A lone methionine at the very start of the target chain marks one end of this site, which continues along a β-strand and across a largely hydrophobic helical face. The target is a PhiE125 gp8 family phage protein from Sphingosinicellaceae, possibly a single domain of it, and the binder is a 91-residue minibinder. All structures and outcomes here are predictions, not measurements.

Target: MTLSVAPAGEDRAPLAVTLNEVKAYLRIETSDEDALLAGLVRTATSLCEAFTGQVPIVEARAVSIPADGNWHRLAPTPLRRVTGTGGLTAAGEAAAVSPEEVDLQIDFSGDGWARCRPASGAATAALTVEAGLSADWNGLPEAVRQGIMRLAAHLYTHRDADGERGPPAAIAALWRPWRRVRLS

Starting design, the initial running best: SVKIKVPFGEDAEVEVQDGEYFFLIFFFKDGRVKIAFLIGDEIDASLGRISPEEHEEIIKALEEFVEELKKSDDPEKVFEKIRKYLRKFAR

Predicted structure:
């Protein structure tokens, strides 16, 4: 279980769908609501990540693993690389973990696995990783991108005849082939 | 206990995830909210408008939701409970 609270617009990852595309879809000609629209695209991207279990646009994520020499799966997927290393002692004080001390494997499904036992005696390795399906909107699978755009547009308009429901089933159908299933 | 610090009148986003269950609420500075759930394969997304008093009620409900989720062995029930509660703010 994770809880995240963020001010709007602090996310620095590129948008999965450009503002120009969203505005063309919604027939919006002004820039008055660009911040709102960007927020809705990021909301839809978060839902896509939750649904598929995969990060759509490559971004940096902080993860921690026990520095116990055993292999641990890195939650962000598909994993691209480890870009930063550090550690903490059992008492919570900073301890060194060099990049050379971290073994990394990326399996055929894109899941990352890491292990380390640093000379410093760190109990926890704090890693910065990059994960994502594509570096930008241009490389996203079309179904992923279309679902994100449609959900952002749905949240913007709430123009469903019922006033409460848009096409979430159609969006789920677009994303289903990209959904990673993990038992337990 | 969990505290969610989102003052009324500020743009902010609250996300909660537990496995395949996901909740999102986006608070807009003008009192609009966007509420989204993923429960299994079901996506549920809606809009609402809230007063400052309703905003405070929602924050307290979200804090209770997170605390209940930490203790639950049935996250689906907990997500359905907060989803049902939030429906009165959707329009």

## Ala45Thr

Binder Ala45, on strand 4, only grazes target His154, Leu155 and Glu164. The predicted affinity conferred by Ala45Thr trails that of the running best by a wide margin. The mutant cannot be placed reliably on the target, perhaps because a branched, polar side chain fits poorly here.

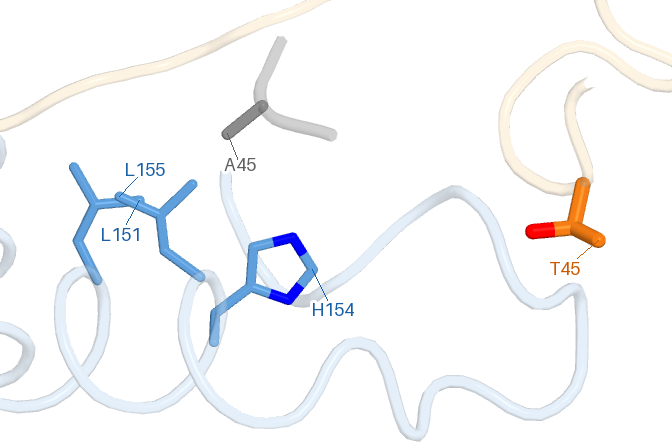
Ala45Thr overlaid on the earlier pose, with the old side chain gray, the new one orange, and target Leu151, His154 and Leu155 blue. Here and below, any dashes link polar atoms that lie close in one sampled model; the text counts only contacts that most of the models share.

## Leu69Gly

Leu69, on binder helix 1, rests against target Met1. The Leu69Gly mutant, set against the running best, is predicted to be a far weaker binder. No dependable complex emerges. Glycine removes the side chain and probably loosens the helix too.

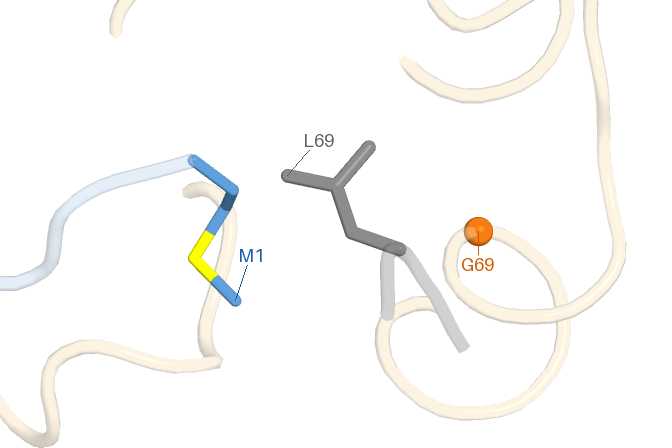
Leu69Gly overlaid on the earlier pose, beside target Met1.

## Val66Trp

Val66, a turn earlier on that helix, also touches target Met1. When Val66Trp is introduced into the running best, modelled binding declines sharply. The binding mode becomes uncertain, and the indole may simply be too large for the space.

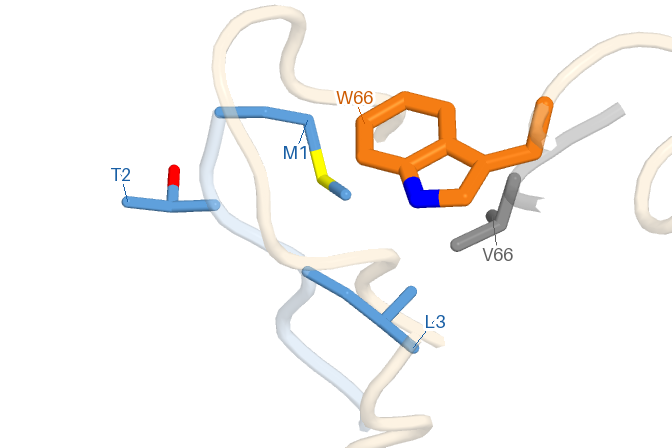
Val66Trp overlaid on the earlier pose, with target Met1, Thr2 and Leu3.

## Phe22Glu

Binder Phe22, on strand 2, covers target Ser46, Leu47 and Ala50. For Phe22Glu, predicted binding is much lower. The mutant finds no settled position, plausibly because burying a carboxylate against this mostly nonpolar patch is costly.

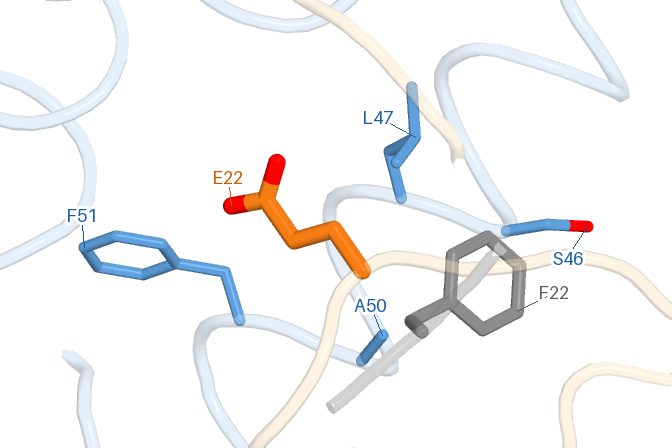
Phe22Glu overlaid on the earlier pose, with target Ser46, Leu47, Ala50 and Phe51.

## Glu20Met

Glu20 sits in a binder loop and has no lasting contact with the target. The Glu20Met mutant is expected to bind far less strongly. Its placement is unresolved, and the contacts do not explain the loss.

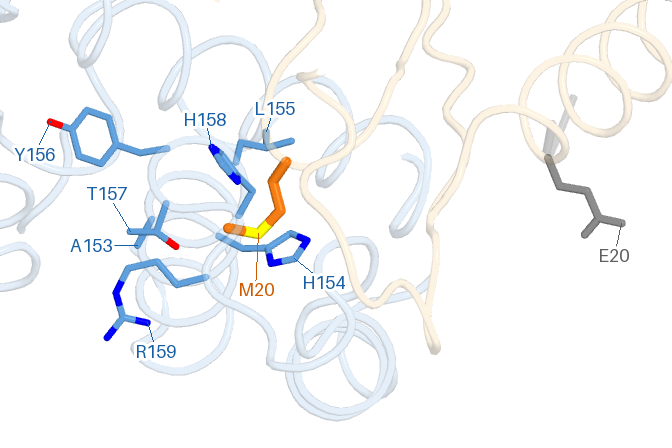
Glu20Met overlaid on the earlier pose, with target Ala153 through Arg159.

## Gln17Phe + Phe22Val

Binder Gln17, on strand 1, pairs its backbone with target Thr2, while binder Phe22 lies over target Ser46, Leu47 and Ala50. The computed affinity conferred by Gln17Phe + Phe22Val falls far short of the running best's. There is no trustworthy interface to inspect. Losing the ring at position 22 could contribute, but the edits cannot be separated.

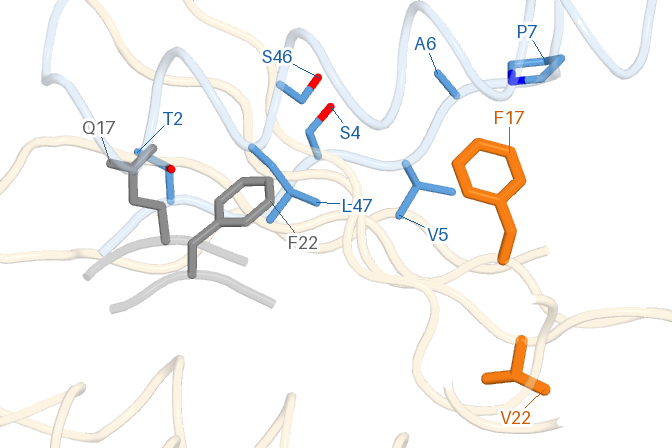
Gln17Phe + Phe22Val overlaid on the earlier pose, with target residues including Thr2, Ser4, Ser46 and Leu47.

## Val16His

Binder Val16, on strand 1, brushes target Met1, Thr2 and Leu3. Set against the running best, Val16His is a much weaker binder in the prediction. It lacks a well-defined pose, and a larger, polar ring may disturb the pairing of the strands.

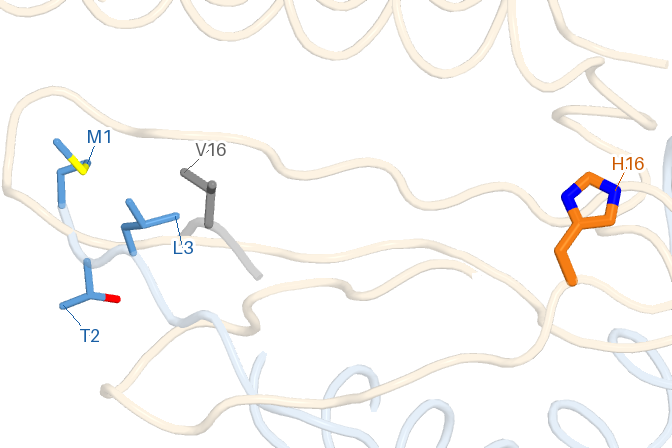
Val16His overlaid on the earlier pose, near target Met1, Thr2 and Leu3.

## Val14Ser

On the same binder strand, Val14 leans on target Val5. When Val14Ser is introduced, predicted binding drops steeply. No reliable arrangement remains. Serine is less hydrophobic and a poorer strand former than valine, and either could matter. The starting design is still the running best.

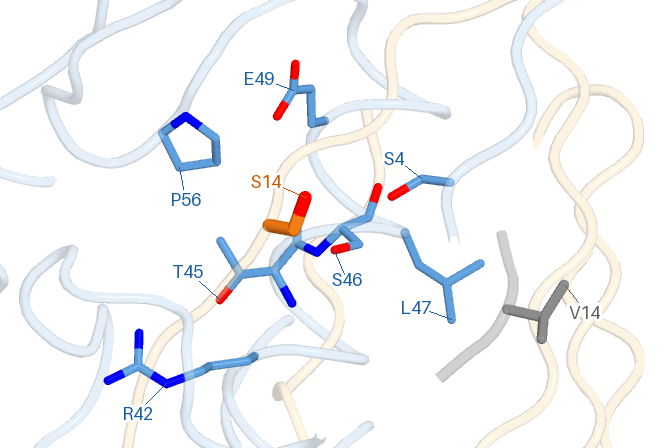
Val14Ser overlaid on the earlier pose, with target residues including Ser4, Arg42, Thr45 and Ser46.

## Lys34Val + Leu69Gln

Binder Lys34, on strand 3, lies against target Leu155 and hydrogen-bonds to its backbone, and binder Leu69 touches target Met1. For Lys34Val + Leu69Gln, predicted binding is higher, and both edits are carried forward.

The binder shifts. Val34 meets target Thr43 and Leu155, while Gln69 has no regular partner. Binder Leu24 gains target Leu47, and binder Phe26 gains target Thr43 and Ser46. In exchange, binder Asp11 and Glu13 lose their backbone bonds to target Ala8 and Ala6, and binder Val14 leaves target Val5. Closer packing on the helices may outweigh those losses, though neither edit can be credited alone. Unlike glycine, glutamine at 69 should preserve the helix.

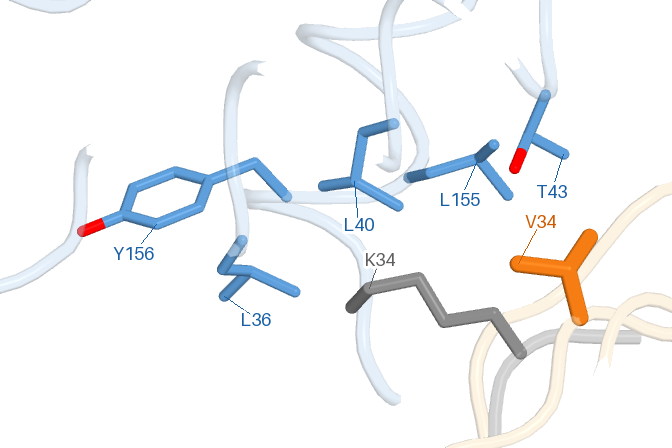
Lys34Val with target Leu36, Leu40, Thr43, Leu155 and Tyr156.

## Ala45Ser

Binder Ala45 now lightly contacts target Leu47, Leu151, His154 and Leu155. The Ala45Ser mutant is expected to bind much less strongly than the new running best. It has no convincing docked position. Together with the threonine result, this suggests that the leucine-rich surroundings tolerate neither a hydroxyl nor its slight extra bulk.

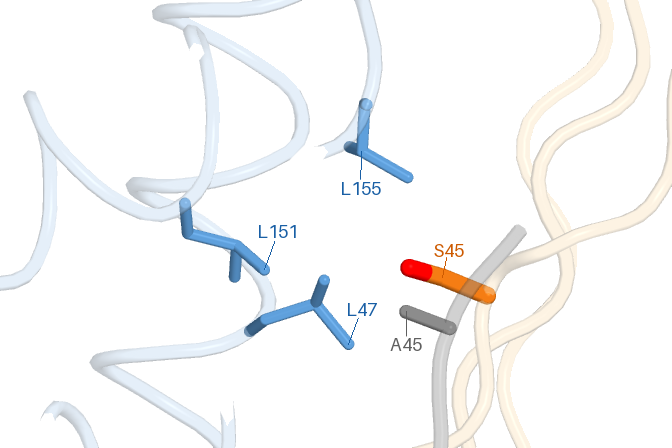
Ala45Ser overlaid on the earlier pose, with target Leu47, Leu151 and Leu155.

## Glu15Lys

Since the shift, binder Glu15 on strand 1 has no persistent target contact. The predicted affinity conferred by Glu15Lys exceeds that of the running best, and the edit is kept.

The pose moves again, and Lys15 pairs its backbone with target Ser4. Binder Glu13 recovers its backbone bond to target Ala6 and hydrogen-bonds to target Ser46, while binder Val16 settles against target Met1. Restored strand pairing is the likely benefit. Direct charge attraction is a poor explanation, since the lysine lies near the similarly charged target Arg61.

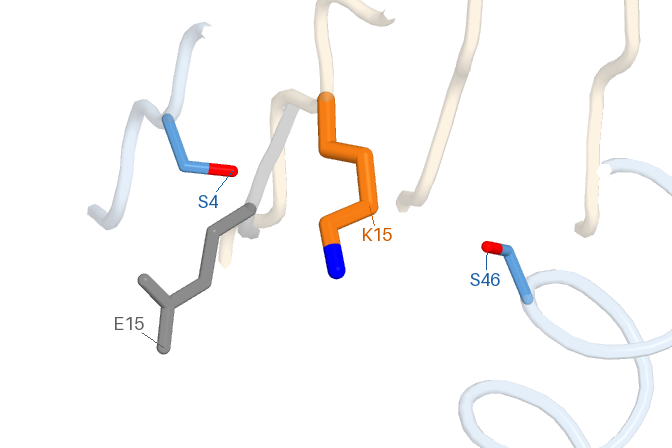
Glu15Lys with the old binder overlaid on the new pose, beside target Ser4 and Ser46.

## Val34Tyr

Binder Val34 sits against target Thr43 and Leu155. The Val34Tyr mutant, compared with the running best, is modelled as a far weaker binder. Its contacts cannot be assigned with confidence. A space that accepts flexible lysine or compact valine may not accommodate a rigid ring.

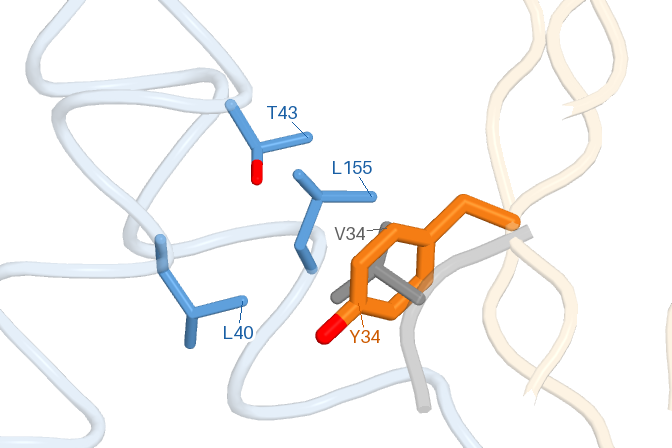
Val34Tyr with target Leu40, Thr43 and Leu155.

## Val16Glu + Ile43Tyr

Binder Val16 touches target Met1, and binder Ile43, on strand 4, nestles among target Phe51, Ala172 and Trp175. When Val16Glu + Ile43Tyr is introduced, computed binding declines greatly. The complex is left ill-defined. Charge beside the methionine, crowding in the aromatic pocket, or both could be responsible.

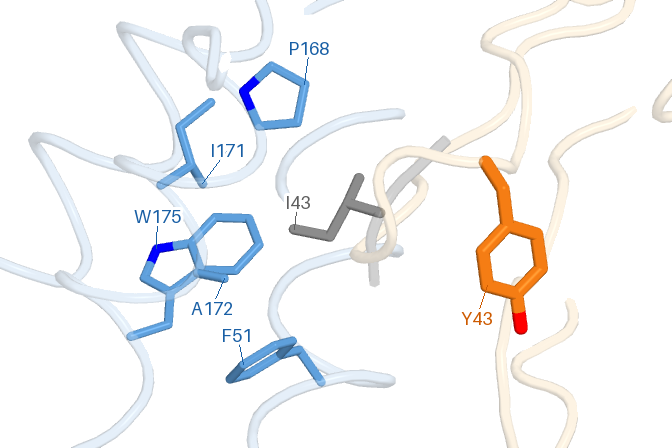
Ile43Tyr overlaid on the earlier pose, with target Phe51, Pro168, Ile171, Ala172 and Trp175.

## Gly40Arg

Gly40, in a binder loop, hydrogen-bonds through its backbone to target Arg179. For Gly40Arg, predicted binding is far lower. No clear binding mode survives. The loop may need glycine's flexibility, or the two arginines may repel each other.

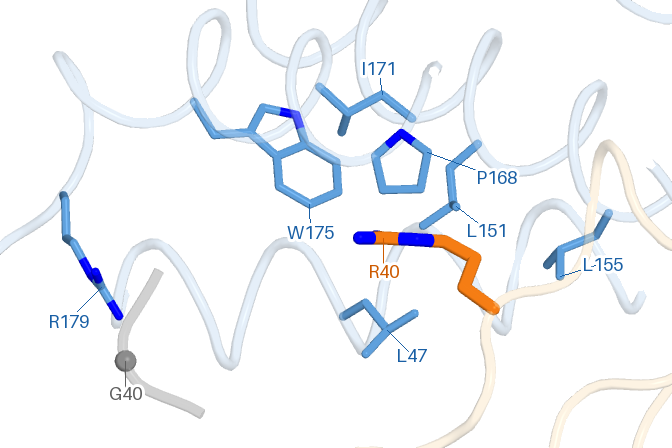
Gly40Arg overlaid on the earlier pose, with target residues including Pro168, Ile171, Trp175 and Arg179.

## Phe26Asp

Binder Phe26, on strand 2, lies across target Arg42 and Thr43. The Phe26Asp mutant is expected to bind more strongly, and it becomes the running best. Asp26 stays against target Thr43 and adds a hydrogen bond to it. Elsewhere, binder Phe28 reaches target Leu40 and binder Phe65 reaches target Met1. A short polar side chain probably suits the threonine hydroxyl and lets the sheet sit closer.

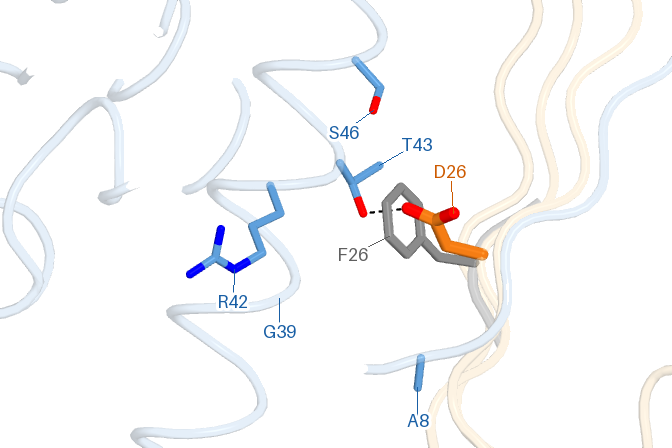
Phe26Asp with target Ala8, Gly39, Arg42, Thr43 and Ser46.

## The overall best

The best design carries Glu15Lys + Phe26Asp + Lys34Val + Leu69Gln and is predicted to bind far better than the start.

Final sequence: SVKIKVPFGEDAEVKVQDGEYFFLIDFFKDGRVVIAFLIGDEIDASLGRISPEEHEEIIKALEEFVEEQKKSDDPEKVFEKIRKYLRKFAR

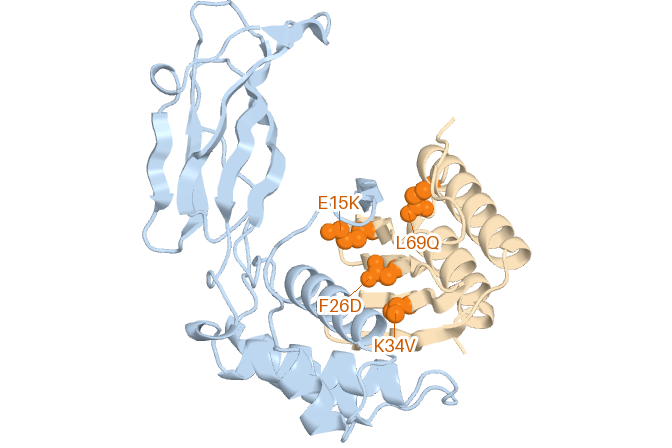
The final complex, with the target pale blue, the binder pale orange, and side chains that differ from the start as orange spheres.

## What this target wants

The predictions favor a binder that pairs with the target's N-terminal strand, here through backbone bonds from binder positions 11, 13, 15 and 17 to target Ala8, Ala6, Ser4 and Thr2. Valine suits binder positions 14, 16 and 66, the latter two joining binder Phe65 and Gln69 around target Met1.

Against the target's helices, they favor a mostly hydrophobic binder sheet: phenylalanine at 22 and 28, leucine at 24 and 38, compact valine at 34, alanine at 45, and isoleucine at 43 beside target Trp175. Polar groups fit where they have partners, as binder Asp26 does with target Thr43, and binder Asp41 with target Arg176 and Arg179.

In the binder, the predictions argue against large rings at 34 or 66, polar replacements at 14, 16, 22 or 45, glycine at 69, methionine for Glu20, and arginine for Gly40.